User: The target is a bacterial DUF3630 family protein: MKPSNRLEIDTLDNEWRDKDSVMLHACFQILKDCVNKERLLDGYTDWESDEKHRNAKAEIEFLYHWWISYSKPAEADFDNYELENEMLVRLINVRWALWT

The starting nanobody is: QVQLVESGGGLVQPGGSLRLSCVASGFTFNDNTATAMGWFRQAPGKEREGLSRIFTYGEPVTSYSDSVKGRFTISRDNAKNTVYLQMNSLKPEDTAVYYCARLSIGVDSRDEDNYWGQGTQVTVSS

Structure prediction before any mutation:
């Protein structure tokens, strides 16, 4: 995969969305692309080098799997804005590790 | 094959408590297929209502509908492949058939695409 700064959000269609929703989906799309397209977890980083890196790997894996499950459709009864914000903060706290 | 079996329903007085269990087979919680388990209910003449959801990978992240928040608690025991719903402060309007579900993975998933148990009756009457 050649490096690209273009973001394609595969959990949204091309219809208009309020930007709080677009922000959520865009941020987690970046995580998905890091893991899937750029092989973040199988790349150059030595995730076992110290506790900080081991914890970051675990957090990235958790956030990735959470998003895959959470971003599935139309169970609007379970949408949770506070949880979404919590997960966004956790993503911000691990963004230092999102490089390949 | 995926199979979900609910138990623990019954007749209870208003203000009482019940604990529902859902034993899953045909898949394992906390595997690579990232899933959520949920509790739903359907009263006669009403649409099926989502009550609670629990994430099965890693941390047990939970969600609740407003109608049950603060009264119901979802939990899981991965070693037993079981999800629970602790229902406190029960009201007559909680009377329904309660269903456990494995929530579908996919962009076009709907409630009917979930894997469902057979349901357990909960009746709250004075």
């Amino acid at each position: 995969m050649k490096p690209s700064n273009r973001l394609e959000i595969d959990t949204l269609d091309n219809e208009w969305r309020d930007k709080d929703s677009v922000m959520l989906h865009a941020c987690f799309q970046i995580l998905k692309d890091c893991v899937n397209k750029e092989r973040l977890l199988d790349g150059y980083t030595d995730w076992e080098s110290d506790e900080k890196h081991r914890n970051a790997k675990a957090e990235i894996e958790f956030l990735y799997h959470w998003w895959i499950s959470y971003s599935k459709p139309a169970e609007a009864d379970f949408d949770n804005y506070e949880l979404e914000n919590e997960m966004l903060v956790r993503l911000i706290n691990v963004r230092w590790a999102l490089w390949t | 094959q995926v199979q979900l079996v609910e138990s623990g329903g019954g007749l209870v007085q208003p203000g009482g408590s019940l604990r529902l269990s859902c034993v899953a087979s045909g898949f394992t919680f906390n595997d690579n297929t990232a899933t959520a388990m949920g509790w739903f209910r359907q009263a006669p003449g009403k649409e099926r209502e989502g009550l609670s959801r629990i994430f099965t990978y890693g941390e047990p992240v939970t969600s609740y509908s407003d109608s049950v928040k603060g009264r119901f608690t979802i939990s899981r025991d991965n070693a037993k492949n079981t999800v629970y719903l602790q229902m406190n402060s029960l009201k007559p309007e909680d009377t329904a058939v309660y269903y456990c579900a494995r929530l579908s993975i996919g962009v076009d998933s709907r409630d009917e695409d979930n894997y469902w148990g057979q349901g357990t009756q909960v009746t709250v009457s004075s």

How does it sit on the target?

Reply: All structures and binding effects here are computed, not measured. Numbering is sequential along each chain, not an antibody scheme.

CDR2 supplies most of the interface. Binder F55 lies against target F62, H65, W66 and S69 on a helix, while binder A34 and Y57 also meet H65. Binder V61 covers target F62, L83 and M87. Salt bridges join binder R53 to target E75 and binder E59 to target R90. In CDR3, L103 and I105 touch target E75 and K72, respectively.

User: Should A34→P/Y57→F/I105→T go into affinity maturation?

Reply: No; it is predicted to undermine binding. The original residues touch target H65 and K72, but this candidate has no reliable placement, so its contacts cannot identify a culprit.

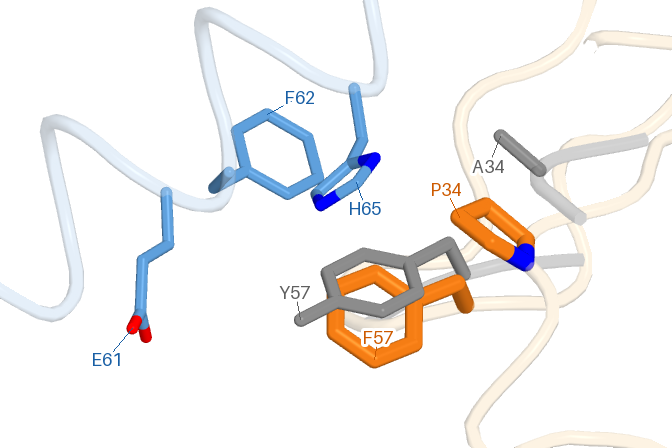
Y57→F and A34→P near target E61, F62 and H65, with old side chains gray, new ones orange and target residues blue. The close-ups each come from a single predicted structure, whose polar contacts are dashed; the text follows the consensus of the predictions, so the two can differ.

User: Would you keep or drop A34→P alone?

Reply: Drop it; predicted binding suffers. Alanine in CDR1 rests on target H65, while the proline candidate's pose is uncertain. Proline restricts the backbone, which may not suit the loop in this design.

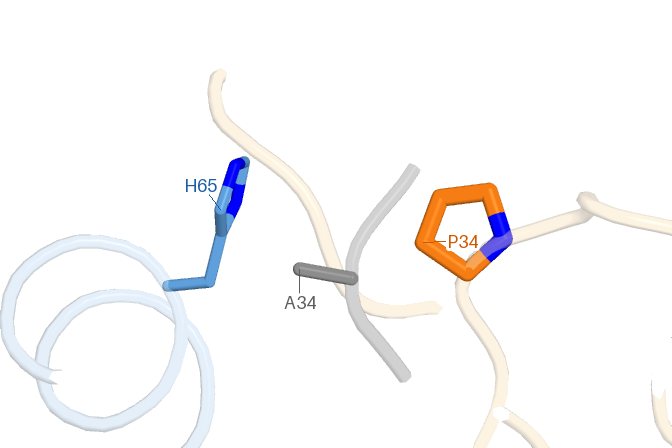
A34→P beside target H65.

User: If F55→L/S109→I/D111→N were the only difference, would binding stay the same?

Reply: No, it is expected to decrease, and no dependable pose emerges. Losing binder F55's ring may outweigh removing the repulsion between binder D111 and target E75, though neither effect is isolated.

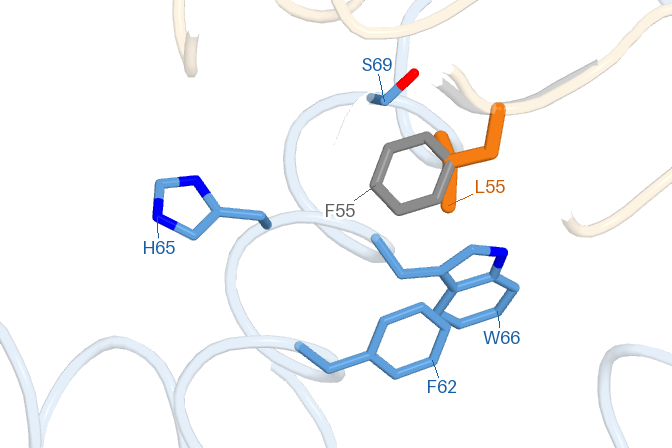
F55→L, laid onto the earlier pose, with target F62, H65, W66 and S69.

User: Tell me what Y57→L does to affinity.

Reply: It lowers predicted affinity. Tyrosine lies against target H65, whereas the leucine candidate cannot be placed reliably. A flat aromatic ring may fit that histidine better than a branched chain.

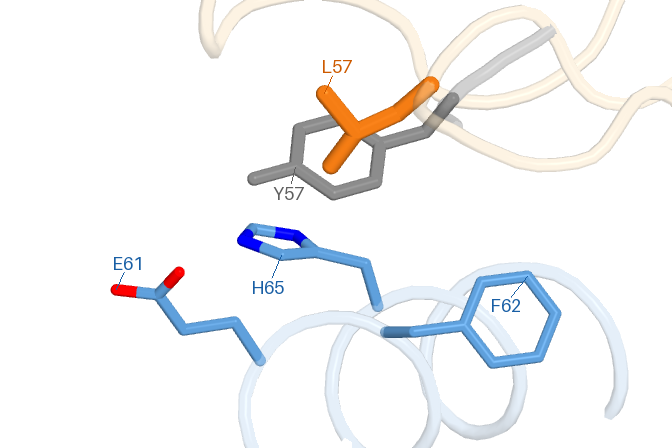
Y57→L near target E61, F62 and H65.

User: Does R53→Y give better affinity than the starting design has?

Reply: No, poorer computed affinity, with an unresolved pose. Arginine pairs with target E75 and leans on target Y70 and F78. Tyrosine cannot supply the positive charge, which plausibly accounts for the loss.

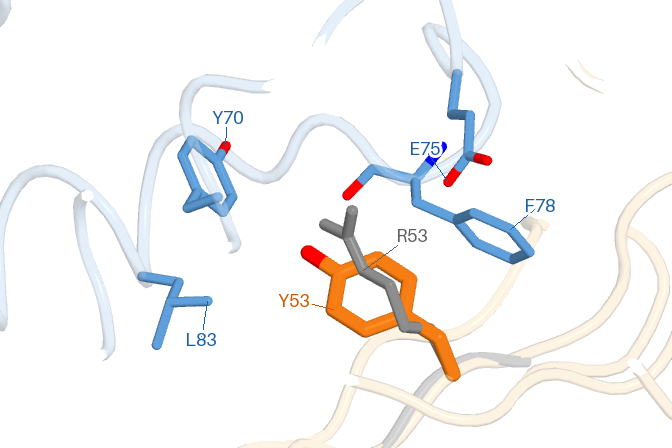
R53→Y, laid onto the earlier pose, with target Y70, E75, F78 and L83.

User: Does G106→T/S109→Y belong in affinity maturation?

Reply: Yes; it is predicted to boost binding, making this the best design so far. In CDR3, S109 only grazes target P73 and A74, while tyrosine rests against target N36 and hydrogen-bonds to it. G106 skims target K72, threonine has no steady partner, and binder V61 loses target F62. Tyrosine's reach may help, but the mutations are not separated.

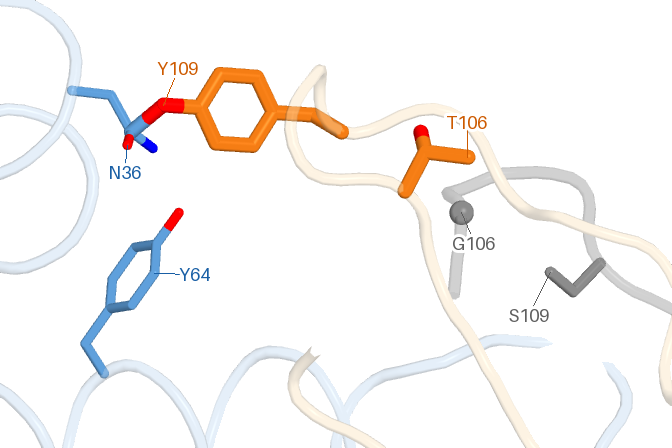
S109→Y and G106→T near target N36 and Y64, with the old binder laid onto the new pose.

User: On that new background, would you keep or drop F55→H?

Reply: Drop it; modelled binding suffers badly, and the placement becomes uncertain. Phenylalanine fits among target F62, H65, W66 and S69. Histidine is smaller and more polar, probably a poor match for this largely aromatic patch.

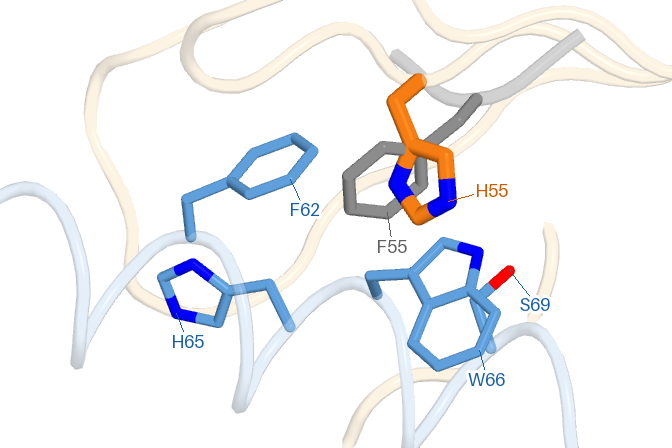
F55→H among target F62, H65, W66 and S69.

User: With V61→K as the only change, would binding hold steady?

Reply: No, it is predicted to fall sharply. Valine touches target L83, and the lysine candidate has no trustworthy pose. Bringing a charge against that hydrophobic surface is probably costly.

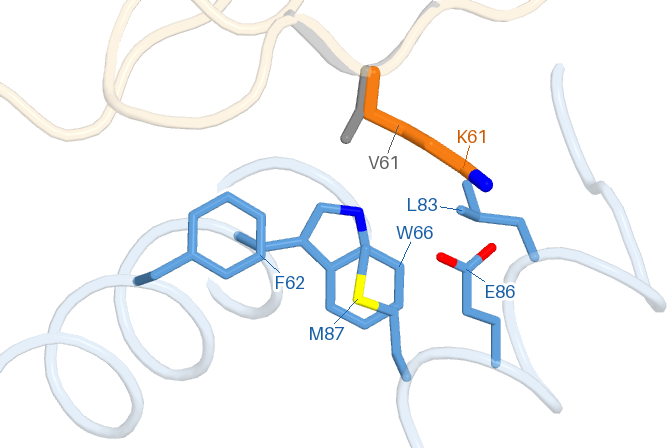
V61→K, laid onto the earlier pose, with target F62, W66, L83, E86 and M87.

User: What does N32→S/F55→W/V61→G do to affinity?

Reply: It greatly lowers computed affinity. Beforehand, binder N32 brushes target H65, F55 occupies the aromatic patch and V61 meets target L83; the new contacts are unknown. Tryptophan may be too bulky and glycine may leave a gap, but the blame cannot be divided.

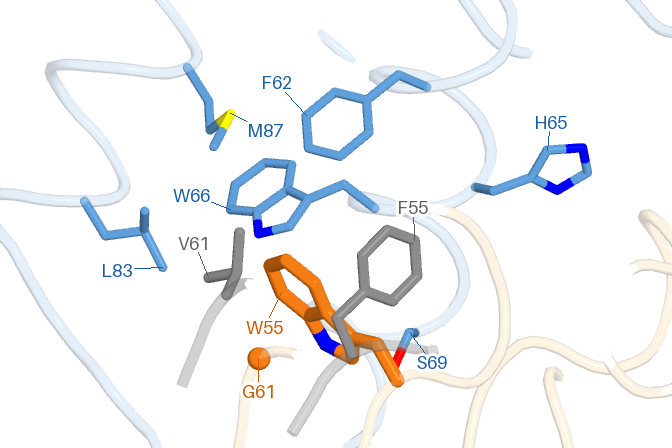
F55→W and V61→G with target F62, H65, W66, S69, L83 and M87.

User: Does G58→R give better affinity than the best design so far?

Reply: Yes, better predicted affinity, so it carries forward. Glycine in CDR2 hardly reaches target F62. Arginine forms a salt bridge with target E61 and a hydrogen bond to the backbone of target A58, which likely explains the gain. Elsewhere, binder F40 picks up target F78, and binder S104 hydrogen-bonds to target S69.

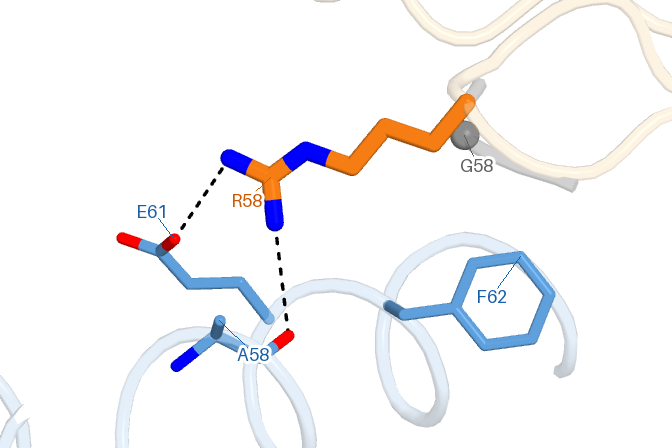
G58→R with target A58, E61 and F62.

User: Should T33→I/A34→P/Y57→F go into affinity maturation?

Reply: Yes; it seems to boost modelled binding, and all three stay. Binder position 33 has no steady contact either way, and P34 touches target H65 as alanine does. F57 keeps tyrosine's current contacts with target F62 and H65 and adds E61. Among other shifts, binder R53 trades packing on target Y70 for a hydrogen bond to target S69, and binder F55 loses target F62.

Two of these mutations appear in the unsuccessful first candidate, so their effect may depend on the surrounding sequence. None earns the credit alone.

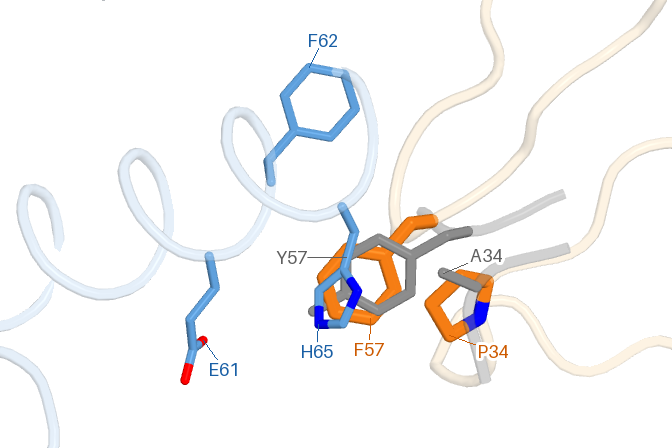
Y57→F and A34→P with target E61, F62 and H65.

User: Keep or drop P60→T?

Reply: Keep it; predicted binding improves. Neither residue makes steady target contact, so the effect may be indirect, perhaps through a freer CDR2 backbone. Framework G50 gains a backbone hydrogen bond with target E75, and binder F55 regains target F62. However, binder V61 loses target F62 and M87, and binder E59 approaches the like-charged target E59.

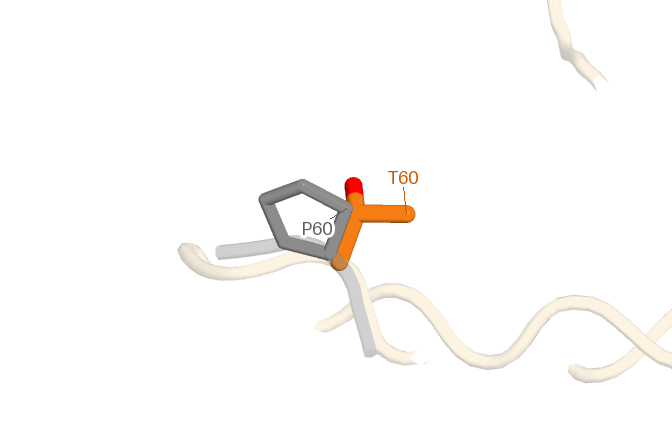
P60→T, with no target residue close enough to draw.

User: If S104→N/V107→I/Y109→F were the only difference, would binding remain the same?

Reply: Yes, about the same in the predictions, so these are not adopted. Binder position 104 grazes target K72 either way. Position 107 goes from packing on target I68 to lightly brushing it and target N36 and Y64, while 109 loses target K72. The thinner contacts do not explain the even result.

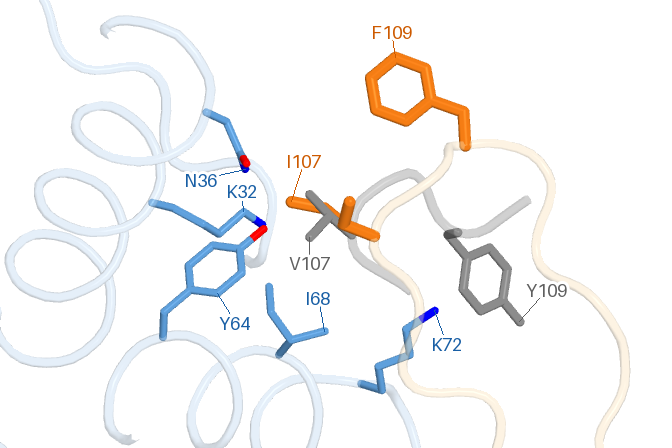
Y109→F and V107→I near target K32, N36, Y64, I68 and K72.

User: Tell me what the binder's E59→D does to affinity.

Reply: It lowers expected affinity. Aspartate keeps the contact with target F62 and the salt bridge to target R90, and even escapes target E59, so local contacts do not explain it. Distant losses may matter: binder G50 releases target E75 and binder Y109 leaves target K72, although binder F40 gains target F78.

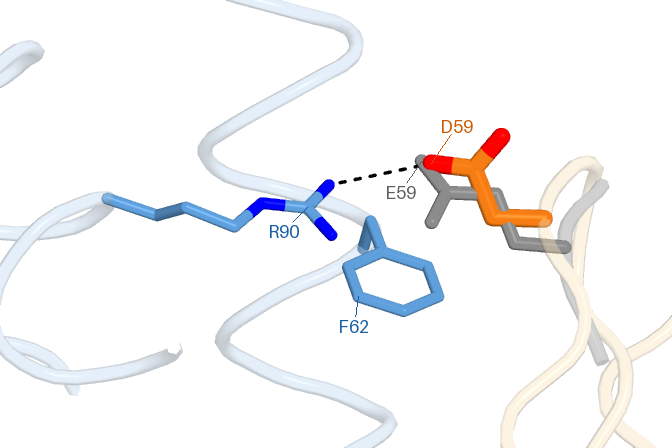
Binder E59→D with target F62 and R90.

User: Does I105→L improve on the best design so far?

Reply: Yes, computed affinity is better, and it is retained. Both isomers rest on target S69, but leucine branches farther from the backbone, which may let CDR3 settle differently. Binder T106 gains a hydrogen bond to target K72, the V107 backbone gains one to target K32, and framework S65 meets target F78. Binder Y109 leaves target K72.

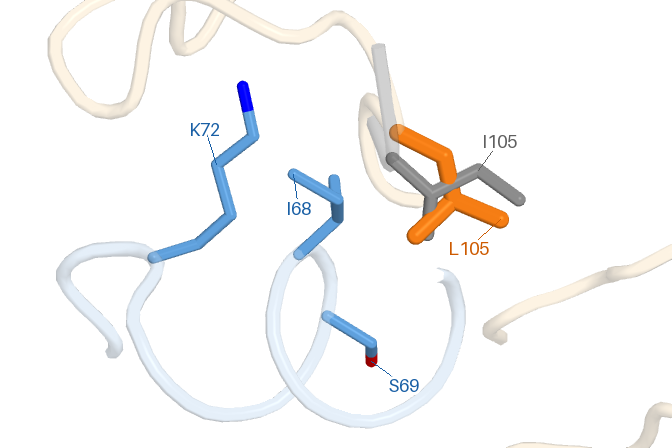
I105→L with target I68, S69 and K72.

User: Should V107→Q/Y109→T/D111→W enter affinity maturation?

Reply: No; it is predicted to weaken binding. Binder positions 107 and 111 lose backbone hydrogen bonds to target K32 and K72, and 109 comes off target D10 and T11. Of the replacements, only glutamine even skims the target. Together they may reshape CDR3.

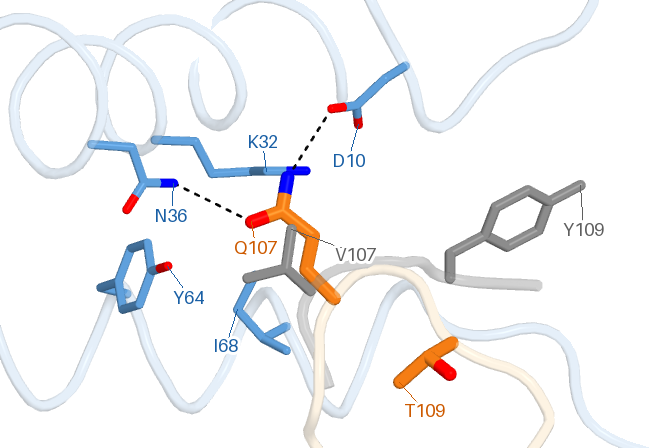
Y109→T and V107→Q near target D10, K32, N36, Y64 and I68, with the old binder laid onto the new pose.

User: Would you keep or drop E112→V?

Reply: Either way; modelled binding hardly shifts, so glutamate stays. Valine preserves contact with target P73 and removes a like charge near target E75, while binder Y109 gains target S71 and K72. Those apparent benefits bring no clear gain.

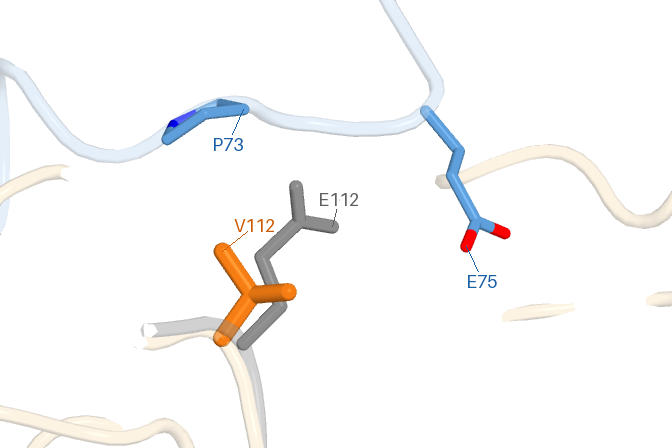
E112→V beside target P73 and E75.

User: Would binding stay the same with only F57→K/R58→I/E59→D?

Reply: No, it is expected to drop steeply, with no reliable pose. The mutations remove the ring lying on target E61, F62 and H65, remove the charge paired with target E61, and shorten the partner of target R90. Any of these could contribute.

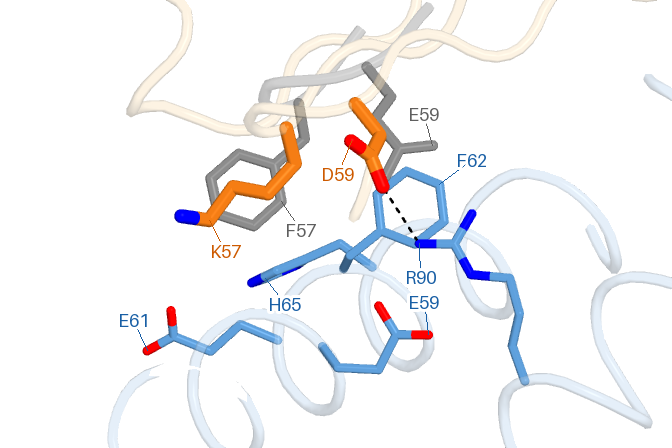
Binder F57→K and E59→D with target E59, E61, F62, H65 and R90.

User: Which design is best overall?

Reply: The one carrying T33→I/A34→P/Y57→F/G58→R/P60→T/I105→L/G106→T/S109→Y: QVQLVESGGGLVQPGGSLRLSCVASGFTFNDNIPTAMGWFRQAPGKEREGLSRIFTFRETVTSYSDSVKGRFTISRDNAKNTVYLQMNSLKPEDTAVYYCARLSLTVDYRDEDNYWGQGTQVTVSS

Its predicted binding is far better than the starting design's, and its interface is modelled with confidence.

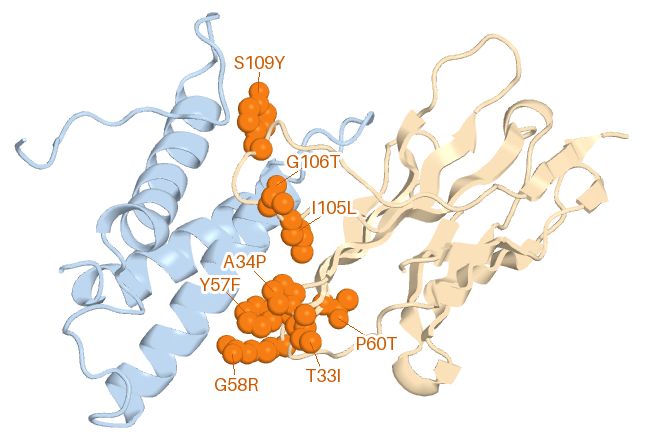
The final complex, with the target pale blue, the binder pale orange and side chains that differ from the start as orange spheres.

User: What does this target want from a binder?

Reply: The predictions favor a hydrophobic CDR2 core: phenylalanine at 55 and an aromatic ring at 57 against target F62 and H65, with valine at 61 against target W66 and L83. Around it they favor complementary charges, pairing binder R53, R58 and E59 with target E75, E61 and R90, respectively. Threonine at binder 60 and leucine at 105 seem to help indirectly, and CDR3 adds hydrogen bonds to target K32 and K72, mostly through its backbone.

In the binder, they argue against histidine at 55, leucine at 57, lysine at 61, tyrosine at 53 and shortening E59. Proline at 34 is unfavorable alone in the starting design yet belongs to the best one, so it needs judging in context.